How can a binder cover a greasy patch ringed by charge? On this UPF0033 domain-containing protein, a loop and neighbouring helices present proline, methionine, valine and leucine among several lysines and an aspartate. Burying nonpolar surface is generally favorable, but stripping water from nearby charges has a cost.

Target sequence: MVEKTFDYTGLKCPMPVLKTKKELKNLSSGQVIEVISDDVGAKKDIPALLNKIGDELVELREDNGNLIFIIKKA

Starting nanobody (VHH): EVQLLESGGGLVQPGGSLRLSCAASGFNIDEDFMSWVRQAPGKGPEWVSGILGEIDTIYYADSVKGRFTISRDNSKNTLYLQMNSLRAEDTAVYYCAKGYPDPEDDGLDYYRGQGTLVTVSS

Predicted starting complex, target first:
């Protein structure tokens, strides 16, 4: 299901959202990735980016200070 | 072709202000991540500030937060950096850039201008 996990923990804004944007360009429609970040700003920035570009946020959960985004390429 | 032309640099005393401009052509700045990056003599490049055009979100490095303000005028395709409360350690060549200078990414997504020199000295 998840094609690849990208661990961006330790990266500060804007790196998690920029790296997510870059990796989404490499995906085909229907592919799913997991993105992990401990940057509070990513909680707003990644969903906003996905909404703007039309990709799907399947799930966002918080686990022990980490944000976990499950993202599906439209 | 992507072109970025910085202006507004100069010599200023500590505590002073400067406003940098970057005229962009060949792409729309509202569709990209736009940055200011500076390089002090003998040092590597330091990312200063950026704006993610798609979601209109502004970012600052901790070293300049509260003193520098990034802005843009999309109708002129122009990026600005207002620098206040300047310090000697702000002395650098300041580059306008399309993208982020990521050392792990040597791809073609990063493009910078020729730079404009800012010197902060008594």
């Amino acid at each position: 299901m998840v094609e690849k996990t990208f661990d961006y923990t330790g990266l500060k804004c804007p790196m998690p959202v920029l790296k997510t944007k870059k990796e989404l360009k490499n995906l085909s429609s229907g592919q799913v990735i997991e993105v992990i970040s401990d940057d509070v700003g990513a909680k707003k920035d990644i969903p906003a980016l996905l909404n703007k570009i039309g990709d799907e946020l399947v799930e966002l959960r918080e686990d022990n200070g980490n944000l976990i985004f499950i993202i599906k390429k439209a | 072709e992507v072109q970025l032309l910085e202006s507004g640099g100069g010599l200023v005393q500590p505590g002073g202000s400067l406003r940098l401009s970057c005229a962009a052509s060949g792409f729309n700045i509202d569709e990209d991540f736009m940055s200011w990056v500076r390089q002090a003599p003998g040092k590597g490049p330091e990312w200063v500030s950026g704006i993610l055009g798609e979601i209109d979100t502004i970012y600052y490095a901790d070293s300049v937060k509260g003193r520098f303000t990034i802005s843009r005028d999309n109708s002129k395709n122009t990026l600005y950096l207002q620098m206040n409360s300047l310090r000697a350690e702000d002395t650098a060549v300041y580059y306008c850039a399309k993208g982020y200078p990521d050392p792990e990414d040597d791809g073609l997504d990063y493009y910078r201008g020729q730079g404009t020199l800012v010197t902060v000295s008594s």

All structures here are computed, and each change in binding reflects how a prediction model rates that variant's interface, not a measurement. Numbering is sequential along each chain, not by an antibody scheme. Target residues are marked as such; all others are the nanobody's. Each step modifies the working design, the best so far.

## Step 1: Y100->F

Q: Y100, in the CDR3 binding loop, rests against target P14, M15 and L18. Does its hydroxyl matter?

A: Removing it is predicted to be harmless. Phenylalanine meets the same residues, suggesting that the ring does the work. With no gain, the working design keeps tyrosine.

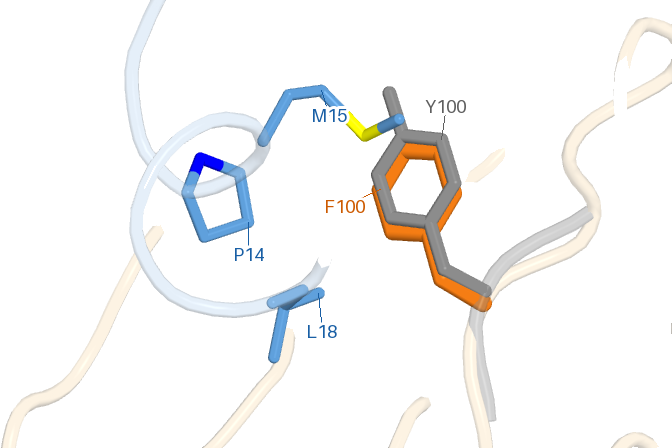
Y100->F beside target P14, M15 and L18, with the old side chain gray, the new orange and target residues blue. Here and below, any dashes link polar atoms that lie close in one sampled model; the description keeps to bonds found in a majority of the models.

## Step 2: E54->W/I55->R/D102->V

Q: In CDR2, E54 forms a salt bridge with target K21, and I55 touches target D45 and A48. D102 contacts target M15 and pairs with target K19. What follows from replacing all three?

A: Predicted affinity decreases, and the set is dropped. W54 spreads across both target helices, R55 pairs with target D45, and V102 touches only target M15. The added contacts may not repay losing the lysine salt bridges.

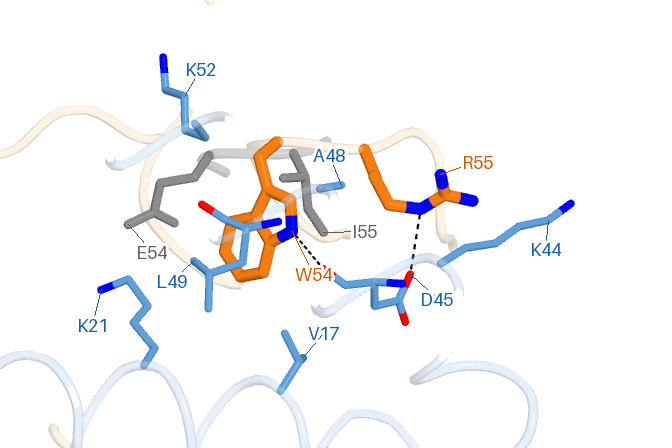
E54->W/I55->R near target V17, K21, D45, A48 and K52.

## Step 3: L52->F/Y59->K/D105->E

Q: In CDR2, L52 touches target V17, while Y59 lies against target C13 and P14 and hydrogen-bonds to target D45. D105 in CDR3 has no steady partner. How do these substitutions fare?

A: They are predicted to be severely damaging and are discarded. The model cannot place the nanobody reliably, so no contacts explain why. Crowding at 52 and losing the ring at 59 are both possibilities.

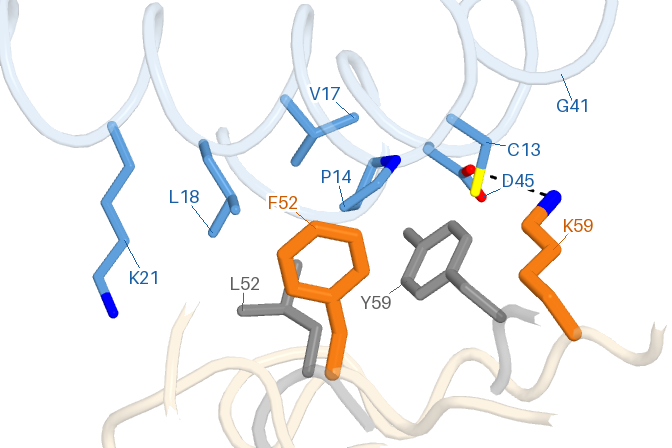
L52->F/Y59->K with target C13, P14, V17 and D45.

## Step 4: E31->Y/F33->Y/D109->M

Q: In CDR1, E31 grazes target K21 and F33 covers target P14 and L18. D109 in CDR3 pairs with target K22. What happens when both acids go and the ring gains a hydroxyl?

A: This is predicted to destabilize the complex and is not kept. Both tyrosines retain the old contacts, but M109 loses its partner. The missing salt bridge or a hydroxyl near nonpolar surface could be responsible.

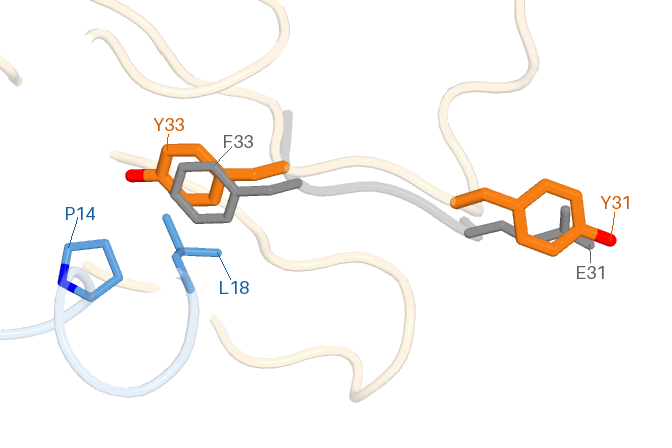
E31->Y/F33->Y with target P14 and L18.

## Step 5: D102->F

Q: D102 touches target M15 and pairs with target K19. What does trading charge for a ring do?

A: The trade is predicted to be helpful and enters the working design. F102 lies across target M15, L18, K19 and K22. Lysines have long hydrocarbon stems, and covering these along with the nonpolar patch probably outweighs the lost salt bridge.

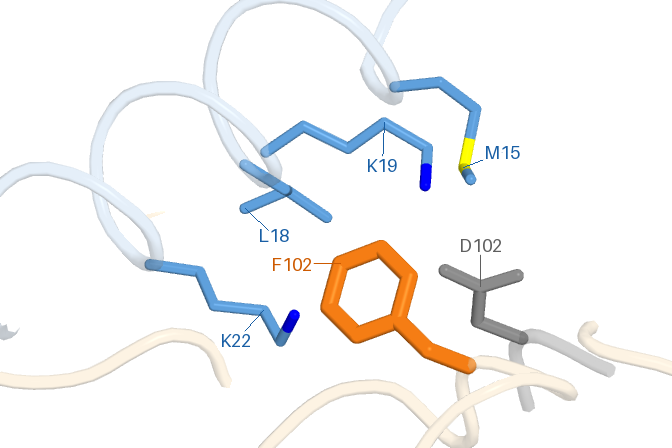
D102->F among target M15, L18, K19 and K22.

## Step 6: I29->F/T57->R/Y100->F

Q: I29 in CDR1 makes no steady contact, T57 in CDR2 just reaches target D45, and Y100 now touches target M15 and L18. What is the effect of changing them together?

A: Predicted affinity increases, and all three carry forward. R57 forms a salt bridge with target D45, F100 keeps the same partners, and F29 finds none. The new charge pair is a plausible cause, though it is not tested alone.

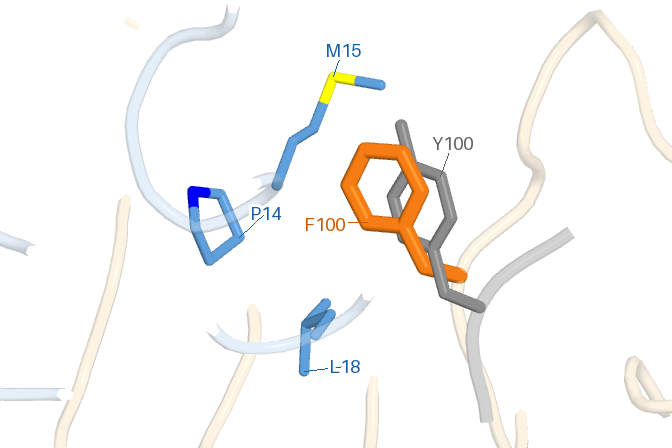
Y100->F beside target P14, M15 and L18.

## Step 7: F33->I/Y59->F/F102->V

Q: F33 touches target L18, Y59 hydrogen-bonds to target D45, and F102 covers target M15, L18 and K19. What if each is trimmed?

A: Trimming is predicted to be harmful, so the working design stands. I33 still reaches the nonpolar patch, but F59 loses target D45 and V102 retains only target M15. Either loss could account for the decline.

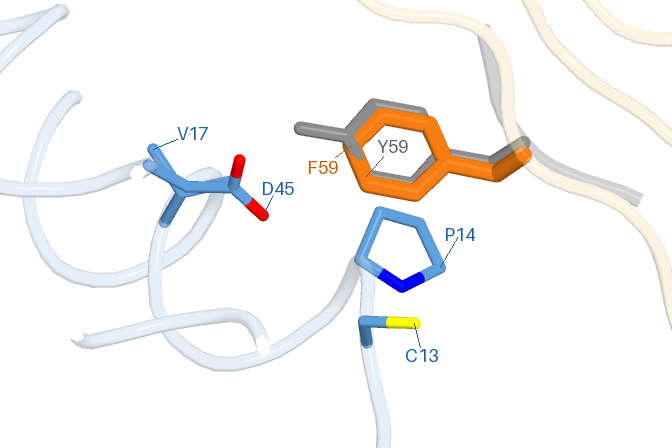
Y59->F with target C13, P14, V17 and D45.

## Step 8: E31->D/I58->T

Q: E31 brushes target K21, and I58 in CDR2 has no lasting contact. Do substitutions this peripheral register?

A: The pair is predicted to be advantageous and is adopted. D31 lightly touches target K21 and K52, while T58 remains without a partner. These contacts do not explain the gain.

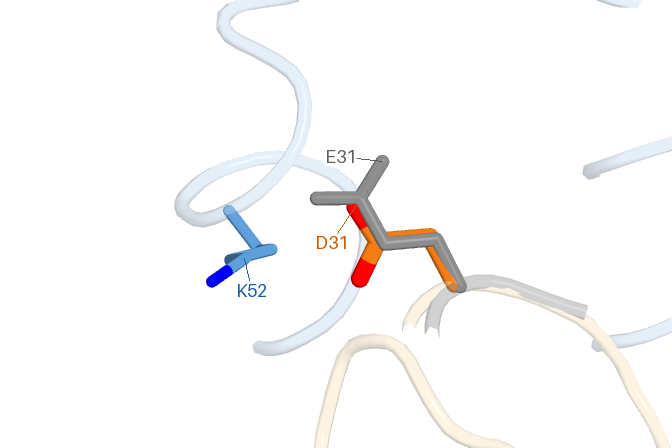
E31->D near target K52.

## Step 9: D32->N

Q: D32 in CDR1 makes glancing contact with target K21. What happens when the acid becomes an amide?

A: Predicted affinity is essentially unchanged, and D32 stays. Asparagine makes the same faint contact, so this charge probably contributes little.

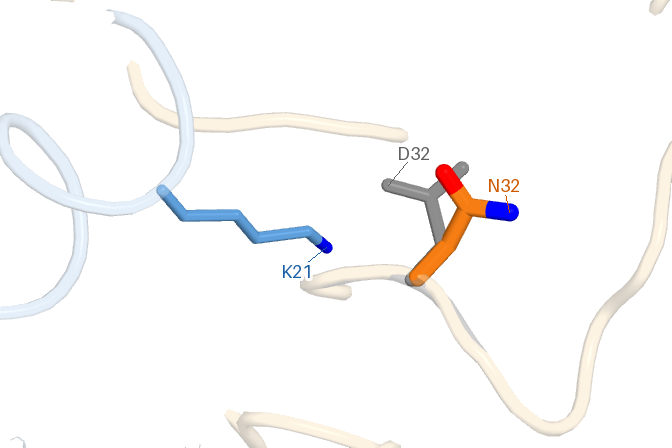
D32->N near target K21.

## Step 10: E54->Y/D105->Q

Q: E54 pairs with target K21 and now lies against target L49 and K52, while D105 now pairs with target K22. How do neutral replacements compare?

A: Predicted affinity decreases sharply, and both acids are retained. Y54 contacts target L49, K52 and I53, and Q105 only skims target K22. Losing both salt bridges is the likely cost.

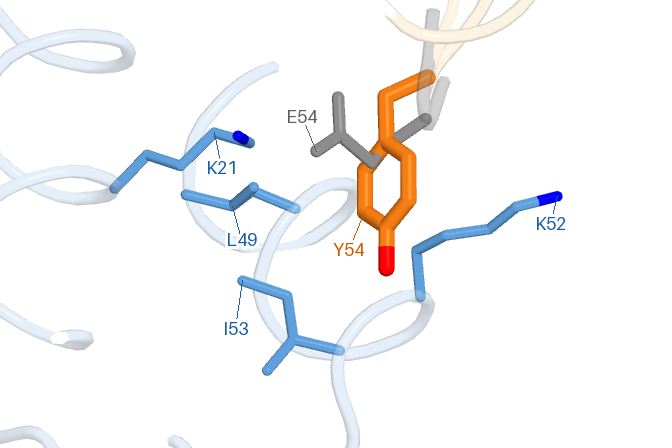
E54->Y among target K21, L49, K52 and I53.

## Step 11: F33->W

Q: F33 sits on target P14 and L18. What does a larger ring do there?

A: Tryptophan is predicted to be damaging and is left out. It touches the same residues, but contacts shift elsewhere: some form, while F102 leaves target M15 and E104 loses a salt bridge to target K19. The extra bulk may displace CDR3.

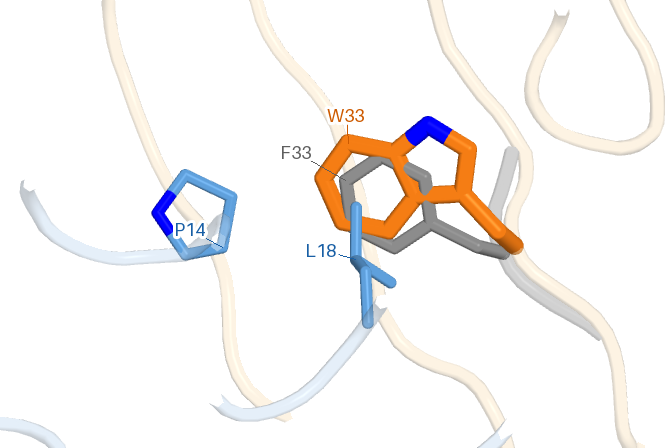
F33->W against target P14 and L18.

## Step 12: D31->S/E54->Y/Y59->H

Q: D31 grazes target K21 and K52, E54 pairs with target K21, and Y59 spans target C13, P14 and D45. How does the complex respond to replacing them?

A: The set is predicted to destabilize it greatly and is dropped. S31 has no steady contact, and Y54 touches target K21 without a salt bridge. H59 keeps the hydrogen bond but loses target P14. Lost charge pairing and thinner loop coverage may both contribute.

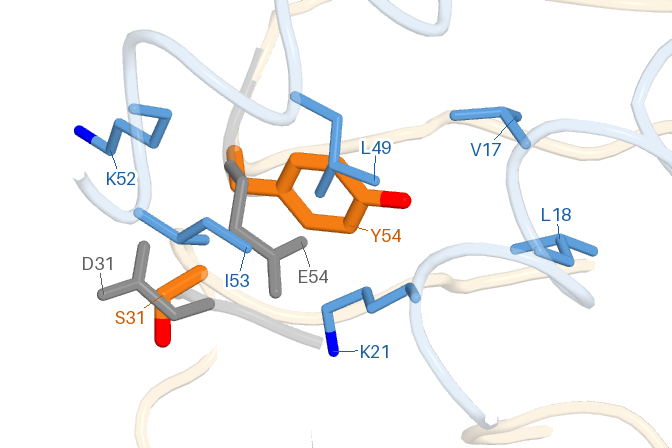
D31->S/E54->Y with target K21, L49 and K52.

## Step 13: R57->Y/F100->L/F102->Y

Q: R57 pairs with target D45. F100 and F102 share target M15 and L18, and F102 also reaches target K19. What comes of redistributing the rings?

A: The combination is predicted to be harmful and is not adopted. L100 preserves its contacts, and Y57 rests on target K44, D45 and A48. However, the salt bridge disappears and Y102 disengages, which together offer a likely explanation.

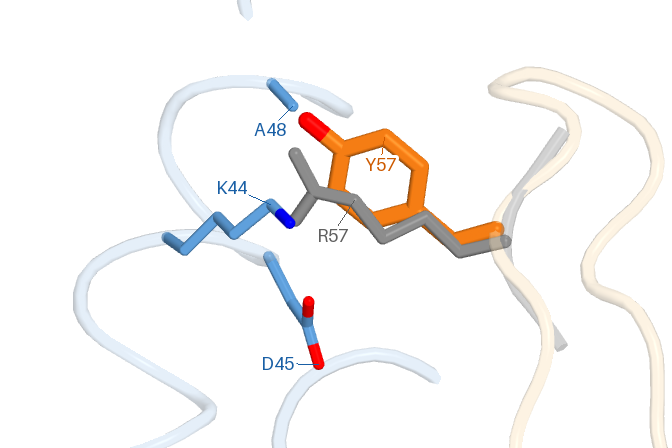
R57->Y beside target K44, D45 and A48.

## Step 14: E54->D

Q: E54 pairs with target K21 and touches target L49 and K52. Does length matter if the charge stays?

A: Predicted affinity decreases, so glutamate remains. D54 keeps the salt bridge but no longer rests on target K52, suggesting that reach matters here even with charge preserved.

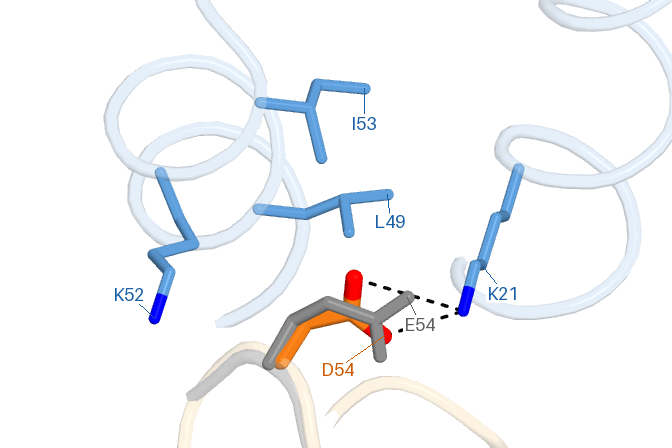
E54->D among target K21, L49, K52 and I53.

## Step 15: N28->D/D106->P/L108->Y

Q: N28 in CDR1, like D106 and L108 in CDR3, has no steady target contact. What does changing them bring?

A: The substitutions are predicted to stabilize the complex and join the working design. Y108 leans on target K22, and the unchanged P103 now meets target M15. D28 and P106 have no partners, though proline may stiffen the loop. Their separate contributions are unknown.

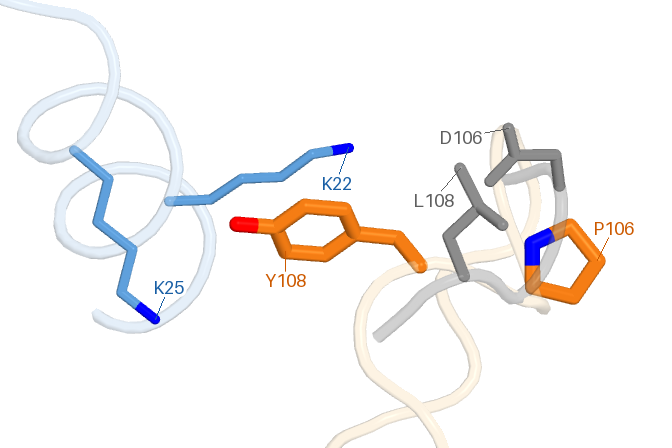
D106->P/L108->Y near target K22 and K25.

## Step 16: I55->Y/Y59->K/F102->Y

Q: I55 fits against target D45, A48 and L49, Y59 against target C13, P14 and D45, and F102 against target L18 and K19. How do more polar side chains fare?

A: They are predicted to be very harmful and are discarded. No dependable binding arrangement emerges to explain this. Step 3 shares both Y59->K and this result, which casts suspicion on the lysine without isolating it.

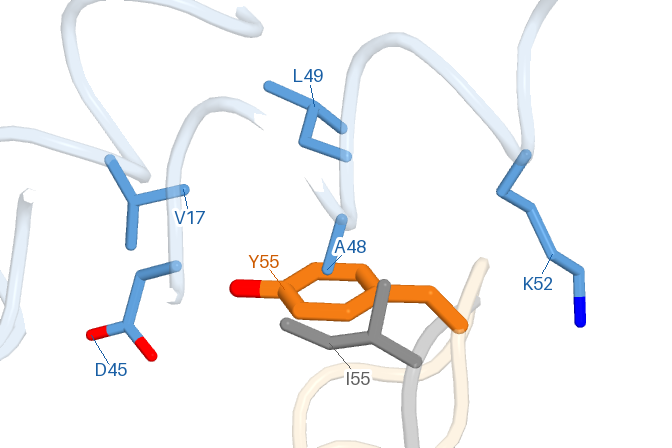
I55->Y with target V17, D45, A48, L49 and K52.

## Step 17: D32->N/F33->L/I55->T

Q: D32 skims target K21, F33 covers target P14 and L18, and I55 meets target D45, A48 and L49. What do an amide and two smaller side chains do?

A: Predicted affinity decreases steeply, and the set is rejected. L33 loses target P14, T55 loses target D45, and N32 keeps its faint contact. Since D32->N alone is predicted to be tolerated in step 9, reduced packing at 33 or 55 is the likelier cause.

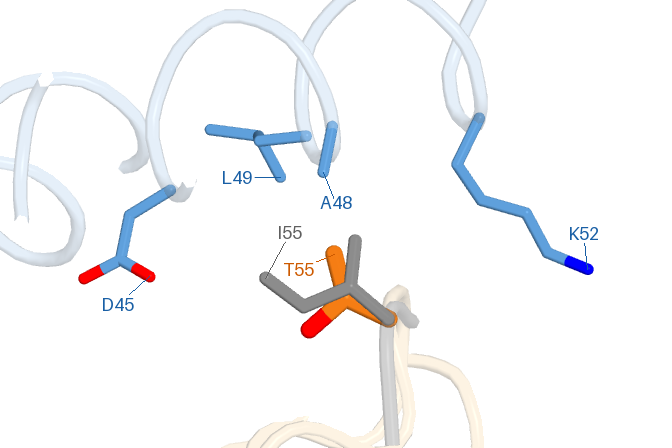
I55->T beside target D45, A48, L49 and K52.

## What this target wants

The best design comes from step 15, and its predicted affinity is far above that of the start. It carries N28->D/I29->F/E31->D/T57->R/I58->T/Y100->F/D102->F/D106->P/L108->Y, and its interface is modelled with confidence.

Final sequence: EVQLLESGGGLVQPGGSLRLSCAASGFDFDDDFMSWVRQAPGKGPEWVSGILGEIDRTYYADSVKGRFTISRDNSKNTLYLQMNSLRAEDTAVYYCAKGFPFPEDPGYDYYRGQGTLVTVSS

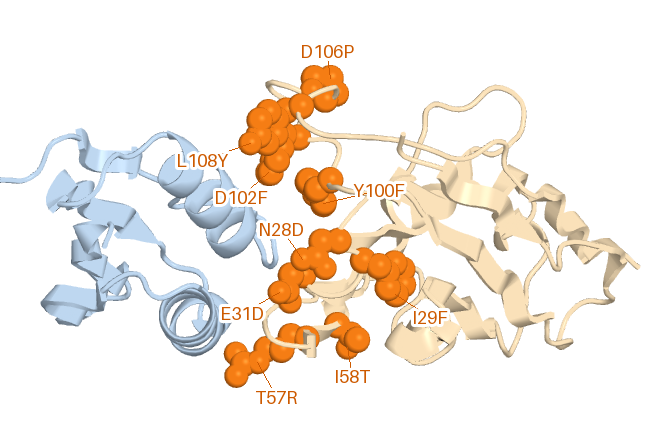
The final complex, with the target pale blue, the nanobody pale orange and side chains that differ from the start as orange spheres.

The predictions favor a nonpolar center, with F33, W47, L52, F100, F102 and P103 covering target P14, M15, V17 and L18. Phenylalanine at 102 is the only gain traced to a single substitution. Position 33 prefers phenylalanine to tryptophan, while 100 accepts phenylalanine or tyrosine. Nearby, the favored designs keep an aliphatic I55 against target A48 and L49, and Y59 with its ring on target C13 and P14 and its hydroxyl at target D45.

Around that center, the predictions favor complementary charges: R57 for target D45, and E54, E104, D105 and D109 for target K21, K19, K22 and K25, respectively. Y108 adds a ring against target K22.

They argue against enlarging the ring at 33 or shortening the acid at 54. On the less direct evidence of combined substitutions, they also disfavor aromatics at 54, smaller side chains at 33, and replacing I55, Y59 or F102.